The target was a TIR domain-containing protein from Enterobacteriaceae, with the sequence: MARDLNIFISHSWGSHDELLRLRNLLNARPYFRAEFSEVSKDIPINSVNADYIKRVLGEKIRNSNVLLAIAGIYASHSTWMEWEMDTAIRHGVPVIGVIPHGASRVSQVVANRSVEQVRWSTESIVDAIRRRAK

The starting design was a minibinder of 70 residues: SREEEKRRELRRIEQQMDQIFMEKVLLWLQLEEAEKEGDEEEIERLNRQLRVASRRLMEKIEEYERVMAQ

Predicted structure:
């Protein structure tokens, strides 16, 4: 029986338009539900802090079947991306590393946490999701 | 020392990158809500804000790398 796959896309470095394009290409596929975030209007938006963001993202990651970590060299500077991947690992959510468009490799931080690394190619990403999603 | 000054500057830039990251998370949350509501004007406004925030983050990453190379 086919099922919906909830895909959390890490909020790392990258062009906003490229991230939108990836989300839209993934969501054009049957059974794919790629989201960066979902929000209840009951949550105060005007009160920004790390605890609030960690709670929101933590729930989304916990409910995901896979996390895509899009990170080249620059991910080694992001404590948020490390936290996202570590949160996924804690909840049994597999991490797939995606080499950003124009980059040659993922960062060591992603390589150490991911079960697979793929190029910036819709087919490669889709195939990895199908192989690894829990 | 010079190495201590470099480490302090790198930490300052990382904090600025983290602040931009938090801003982007909130903008993405608002964008998804606007998409569910079909609010085309809000969607366009939020996409413009996200483009600006993404450019600011890239500028900070470049600044970080310049300091690293010193």
């Amino acid at each position: 029986m086919a099922r919906d796959l909830n895909i959390f896309i890490s909020h790392s470095w990258g062009s906003h338009d490229e991230l939108l394009r990836l989300r839209n290409l993934l969501n054009a596929r049957p059974y794919f539900r790629a989201e960066f975030s979902e929000v209840s209007k009951d949550i105060p938006i005007n009160s920004v802090n790390a605890d609030y963001i960690k709670r929101v993202l933590g729930e989304k990651i916990r409910n995901s079947n896979v996390l895509l970590a899009i990170a080249g060299i620059y991910a080694s500077h992001s404590t948020w991306m490390e936290w996202e991947m570590d949160t996924a690992i804690r909840h049994g959510v597999p991490v797939i590393g995606v080499i950003p468009h124009g980059a040659s490799r993922v960062s060591q931080v992603v390589a150490n946490r991911s079960v697979e690394q793929v190029r910036w190619s819709t087919e490669s990403i889709v195939d990895a999701i199908r192989r690894r999603a829990k | 020392s010079r190495e201590e000054e470099k480490r302090r500057e790198l930490r300052r830039i990382e904090q600025q990158m983290d602040q931009i990251f938090m801003e982007k998370v909130l903008l993405w949350l608002q964008l998804e809500e606007a998409e569910k509501e079909g609010d085309e004007e809000e969607i366009e406004r939020l996409n413009r804000q996200l483009r600006v925030a993404s450019r600011r983050l890239m500028e900070k990453i470049e600044e970080y790398e310049r300091v690293m190379a010193q």

The site spanned several target helices and loops, where nonpolar residues such as Val39, Ile53, Val56 and Trp80 lay among histidines and charged side chains. Binder helix 1 covered most of this surface, while helix 2 met target His16, Asp17, Tyr74 and His77. Every structure and every effect on binding was computed rather than measured. Each variant was built on, and compared with, the best design so far, called the working design.

## Variant 1: positions 29 and 33

Changing leucine 29 to asparagine and glutamate 33 to lysine was predicted to reduce affinity greatly. In helix 1, Leu29 had rested against target Ser37, Val39 and Val56, a largely nonpolar patch that probably suited an amide poorly. No reliable complex was obtained, and the two effects could not be separated.

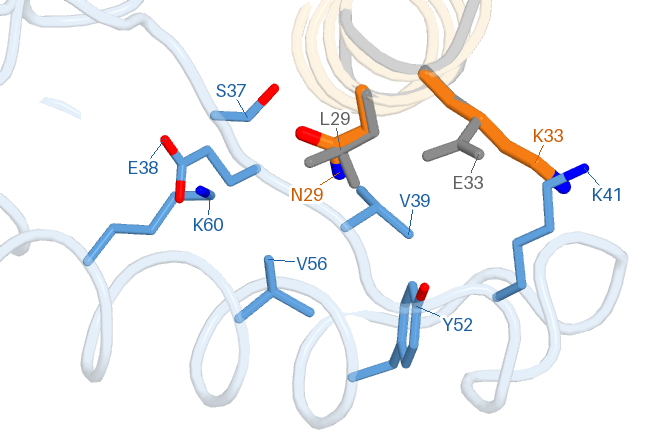
Leucine 29 to asparagine and glutamate 33 to lysine, overlaid on the earlier pose, with old side chains gray, new ones orange and target residues, including Val39 and Val56, blue. Dashes in these pictures mark polar contacts in a single prediction; the text counts only contacts that most of the models share.

## Variant 2: positions 32 and 47

With glutamate 32 changed to asparagine and asparagine 47 to serine, the binder was expected to bind far more weakly, and its placement became uncertain. Glu32 in helix 1 had hydrogen-bonded to the target backbone from Phe36 to Glu38, and Asn47 in helix 2 to target His16. The shorter replacements may have fallen out of reach.

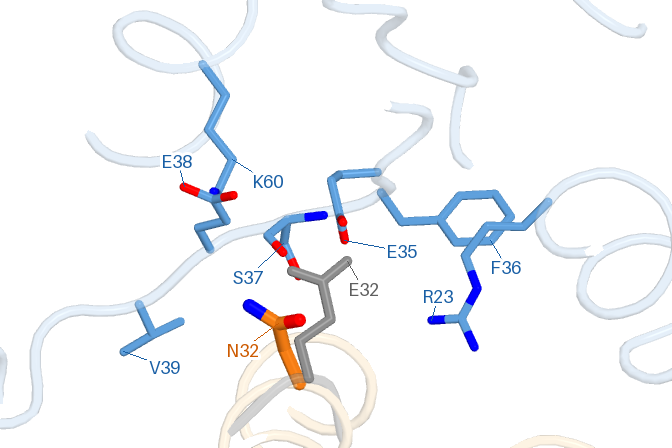
Glutamate 32 to asparagine, overlaid on the earlier pose near target Phe36, Ser37 and Glu38.

## Variant 3: position 18

Modelled binding after changing aspartate 18 to tryptophan was much weaker, with no dependable pose. Asp18 in helix 1 had lain against target Trp80, where there may have been too little room for another bulky ring.

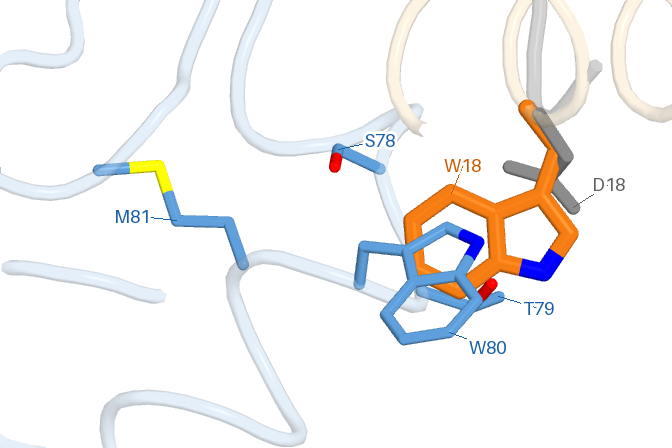
Aspartate 18 to tryptophan, overlaid on the earlier pose near target Thr79 and Trp80.

## Variant 4: positions 18 and 26

Changing aspartate 18 to threonine and leucine 26 to glutamine was predicted to reduce affinity sharply. These helix 1 residues had touched target Trp80 and Val48, respectively. Losing either the carboxylate or the nonpolar contact could have mattered, but the complex was too uncertain to tell.

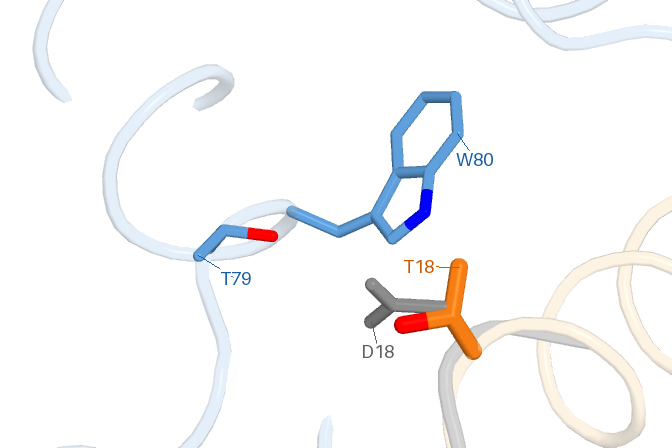
Aspartate 18 to threonine, overlaid on the earlier pose beside target Thr79 and Trp80.

## Variant 5: position 33

Following the substitution of glutamate 33 to valine, the binder was predicted to bind more strongly. Glu33 in helix 1 had only grazed target Val39, whereas valine packed against both Val39 and Lys41, plausibly because it matched their hydrocarbon surfaces. Elsewhere, binder Asp18 gained a hydrogen bond to target Thr79, and binder Lys24 one to the backbone of target His11. This became the working design.

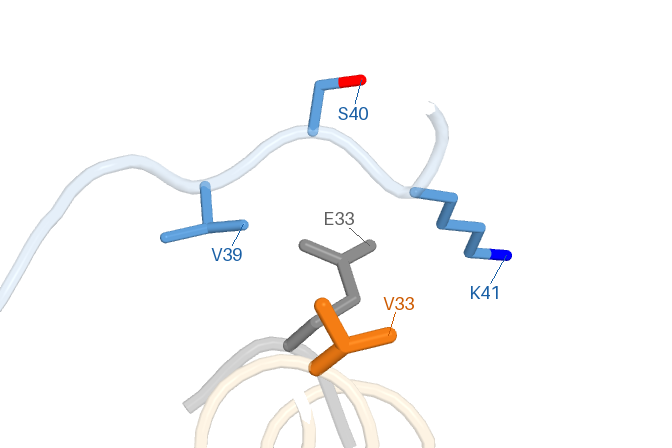
Glutamate 33 to valine, with target Val39, Ser40 and Lys41.

## Variant 6: positions 21 and 25

Computed binding after changing phenylalanine 21 to tyrosine and valine 25 to alanine, both in helix 1, was weaker. The tyrosine hydrogen-bonded to target Glu84 but lost target Leu57. The alanine scarcely reached target Ile53 and Leu57, which valine had covered, so lost packing may have outweighed the new bond.

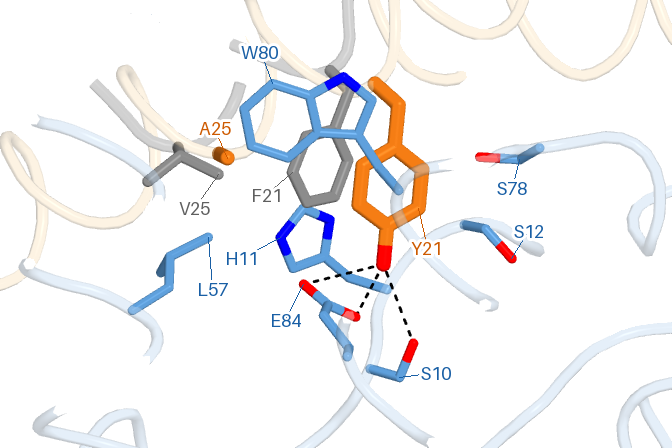
Phenylalanine 21 to tyrosine and valine 25 to alanine, with target His11, Leu57, Trp80 and Glu84.

## Variant 7: positions 64 and 68

Changing tyrosine 64 to isoleucine and methionine 68 to arginine was predicted to leave affinity about the same. Binder Ile64 gave up the tyrosine's contact with target His77, while Arg68 merely brushed target Ser76 and His77. This end of helix 2 seemed to contribute little, and neither substitution was kept.

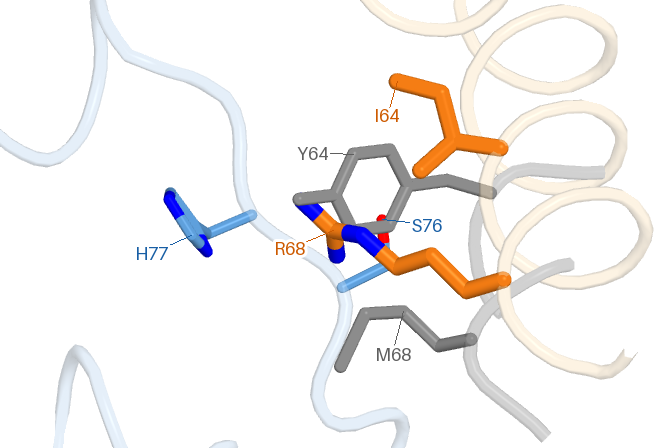
Tyrosine 64 to isoleucine and methionine 68 to arginine, with target Ser76 and His77.

## Variant 8: positions 26 and 31

With leucine 26 changed to proline and leucine 31 to glutamine, the binder was expected to bind far more weakly and could not be placed reliably. Its Leu26 had contacted target Val48, and its Leu31 had skimmed target His16 and Leu20. Proline, which lacks a backbone amide hydrogen, may have distorted helix 1.

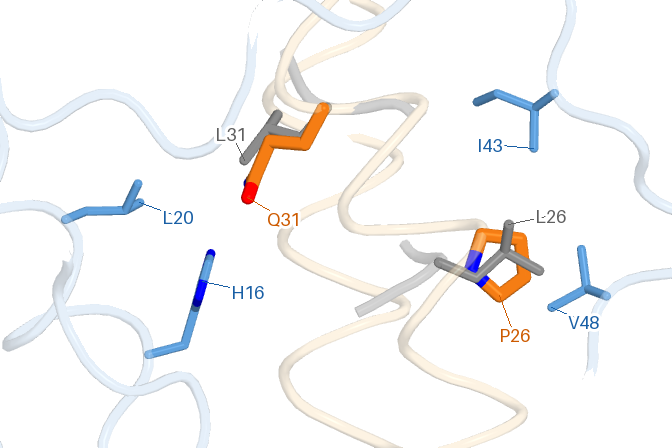
Leucine 26 to proline and leucine 31 to glutamine, overlaid on the earlier pose near target His16, Leu20 and Val48.

## Variant 9: positions 21 and 64

Predicted binding after changing phenylalanine 21 to asparagine and tyrosine 64 to phenylalanine was weaker. Binder Phe21 had spanned target His11, Leu57, Trp80 and Glu84, of which asparagine retained only Trp80. Because binder Phe64 still met target His77, the missing ring at position 21 was the likelier cause.

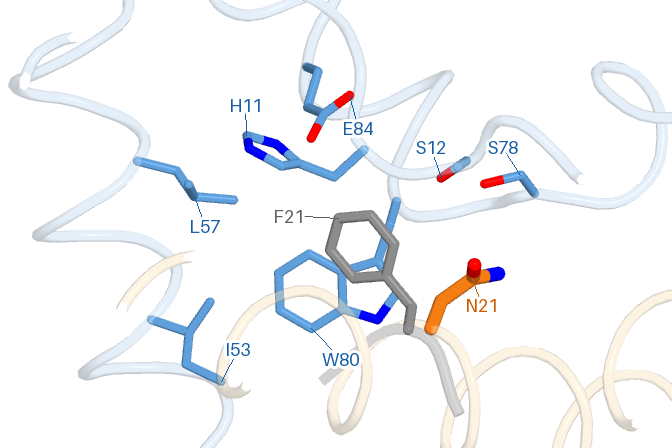
Phenylalanine 21 to asparagine, with target His11, Leu57, Trp80 and Glu84.

## Variant 10: positions 25 and 57

Changing valine 25 to leucine and leucine 57 to phenylalanine was predicted to reduce affinity greatly. Binder Leu25 kept the valine's contacts and added target Trp80, but neighbouring binder Phe21 lost target Leu57, which suggested crowding. In helix 2, Phe57 made only glancing contact with target Ser12, where leucine had packed.

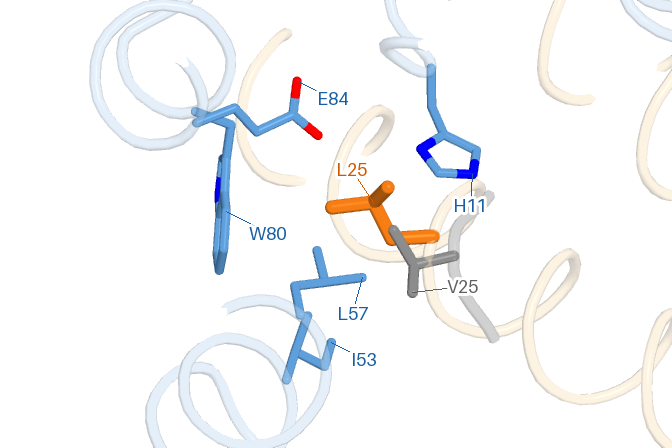
Valine 25 to leucine, with target His11, Ile53, Leu57 and Trp80.

## Variant 11: position 50

Following the substitution of leucine 50 to methionine in helix 2, the binder was predicted to bind more weakly. Either side chain rested on target His16, but binder Arg51 lost its contact there, and the hydrogen bonds gained in variant 5 disappeared. The more flexible methionine may have altered how the binder sat.

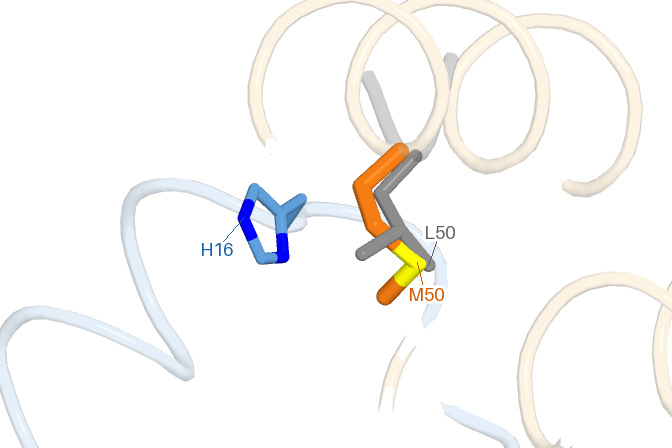
Leucine 50 to methionine, with target His16.

## Variant 12: positions 25 and 29

Modelled binding after changing valine 25 to alanine and leucine 29 to valine was weaker. Binder Ala25 held target Ile53 but lost His11 and Leu57, while binder Val29 withdrew from target Val39 and Val56. Both remained nonpolar but were apparently too short.

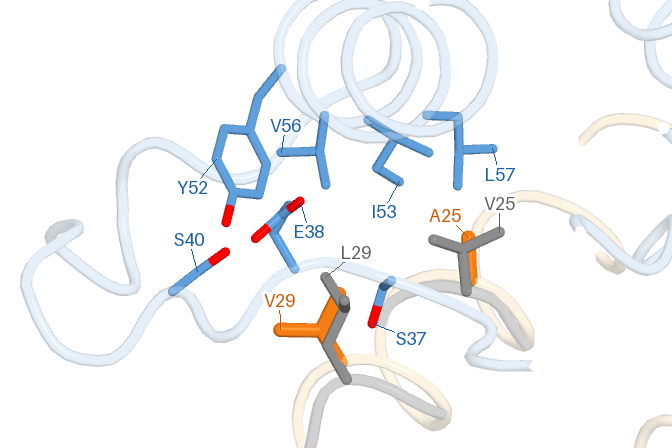
Leucine 29 to valine and valine 25 to alanine, with target Ser37, Ile53, Val56 and Leu57.

## Variant 13: positions 21 and 68

Changing phenylalanine 21 to asparagine and methionine 68 to threonine was predicted to reduce affinity. Binder position 68 had no lasting contact before or after. The asparagine touched target Trp80 and hydrogen-bonded to target Ser78, which seemingly could not replace the ring's broad packing.

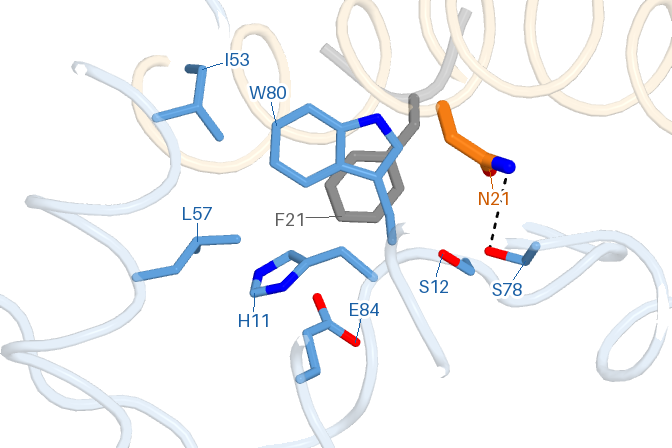
Phenylalanine 21 to asparagine, with target Leu57, Ser78 and Trp80.

## Variant 14: positions 14 and 57

With glutamate 14 changed to glutamine and leucine 57 to phenylalanine, the binder was expected to bind more strongly. Glu14 in helix 1 had lacked a stable partner. Glutamine, whose amide can donate hydrogen bonds, bonded to the backbone of target His77 and packed against Thr79, while binder Phe57 kept the contact with target Ser12. Glutamine thus offered the clearer explanation, although it was not tested alone. Both substitutions entered the working design.

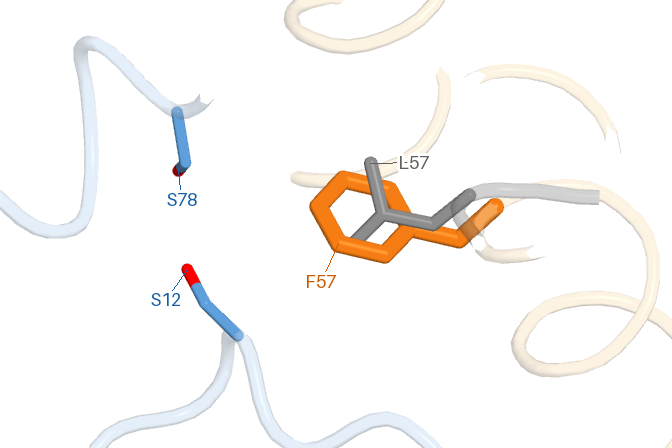
Leucine 57 to phenylalanine, with target Ser12 and Ser78.

## Variant 15: positions 51 and 61

Computed binding after changing arginine 51 to lysine and isoleucine 61 to glycine, both in helix 2, was stronger. Lysine preserved the packing on target His16 and the salt bridge to Asp17, whereas glycine largely gave up contact with target Tyr74. These local changes did not explain the gain, though new contacts from binder Met17 and Asp18 around target Ser78 and Thr79 hinted at a shift in seating. Both substitutions were carried forward.

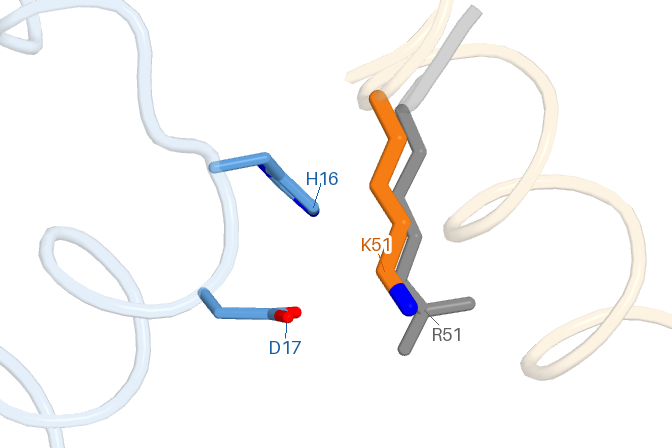
Arginine 51 to lysine, with target His16 and Asp17.

## Variant 16: positions 29 and 62

Changing leucine 29 to lysine and glutamate 62 to arginine was predicted to reduce affinity greatly, leaving no trustworthy pose. Lysine would have brought a charge against target Val39 and Val56, a probable penalty. Glu62 in helix 2 had packed against target Tyr74, so its replacement may also have contributed.

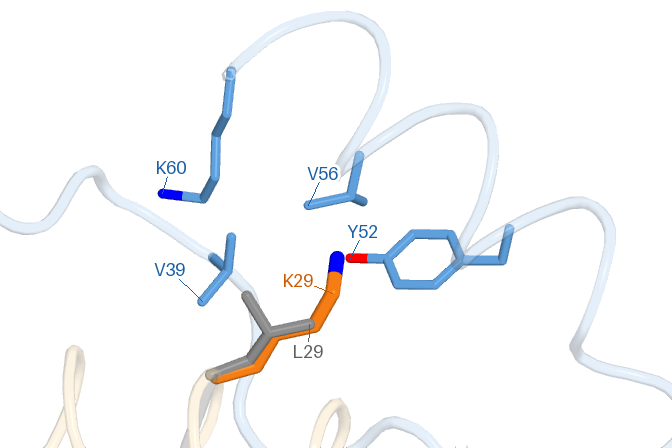
Leucine 29 to lysine, overlaid on the earlier pose near target Val39, Val56 and Lys60.

## The resulting design

The best design overall was variant 15: SREEEKRRELRRIQQQMDQIFMEKVLLWLQLEVAEKEGDEEEIERLNRQLKVASRRFMEKGEEYERVMAQ

It carried Gln14, Val33, Lys51, Phe57 and Gly61, and was predicted to bind far more strongly than the starting design.

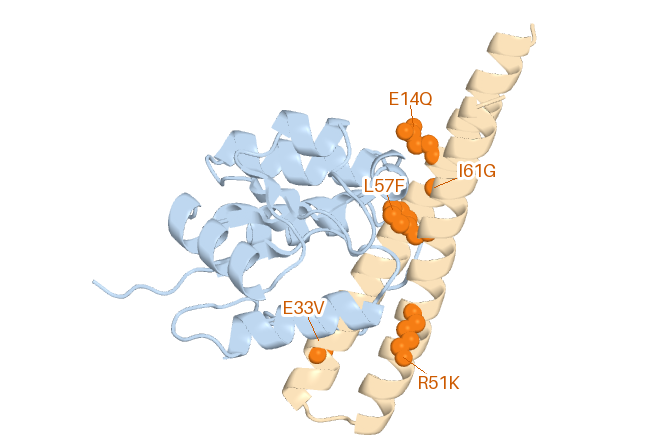
The final complex, with the target pale blue, the binder pale orange and side chains that differ from the start as orange spheres.

The predictions favored a closely fitted nonpolar face on binder helix 1: phenylalanine at 21 against target Trp80 and Leu57, valine at 25 against Ile53 and Leu57, leucine at 29 against Val39 and Val56, and valine at 33 against Val39 and Lys41. Binder Met22 and Trp28 extended this face but were never varied.

Around it, the favored designs placed binder Gln14 and Asp18 along target His77 to Trp80, binder Glu32 by target Phe36 and Lys60, binder Asn47 and Leu50 on target His16, and a positive side chain at 51 beside target Asp17. Binder positions 64 and 68 appeared tolerant. The predictions argued against tryptophan at 18 and methionine at 50. Less directly, because the evidence came from paired substitutions, they disfavored added polarity at 21 or 29, a smaller or larger residue at 25, shorter side chains at 29, 32 or 47, and proline within helix 1.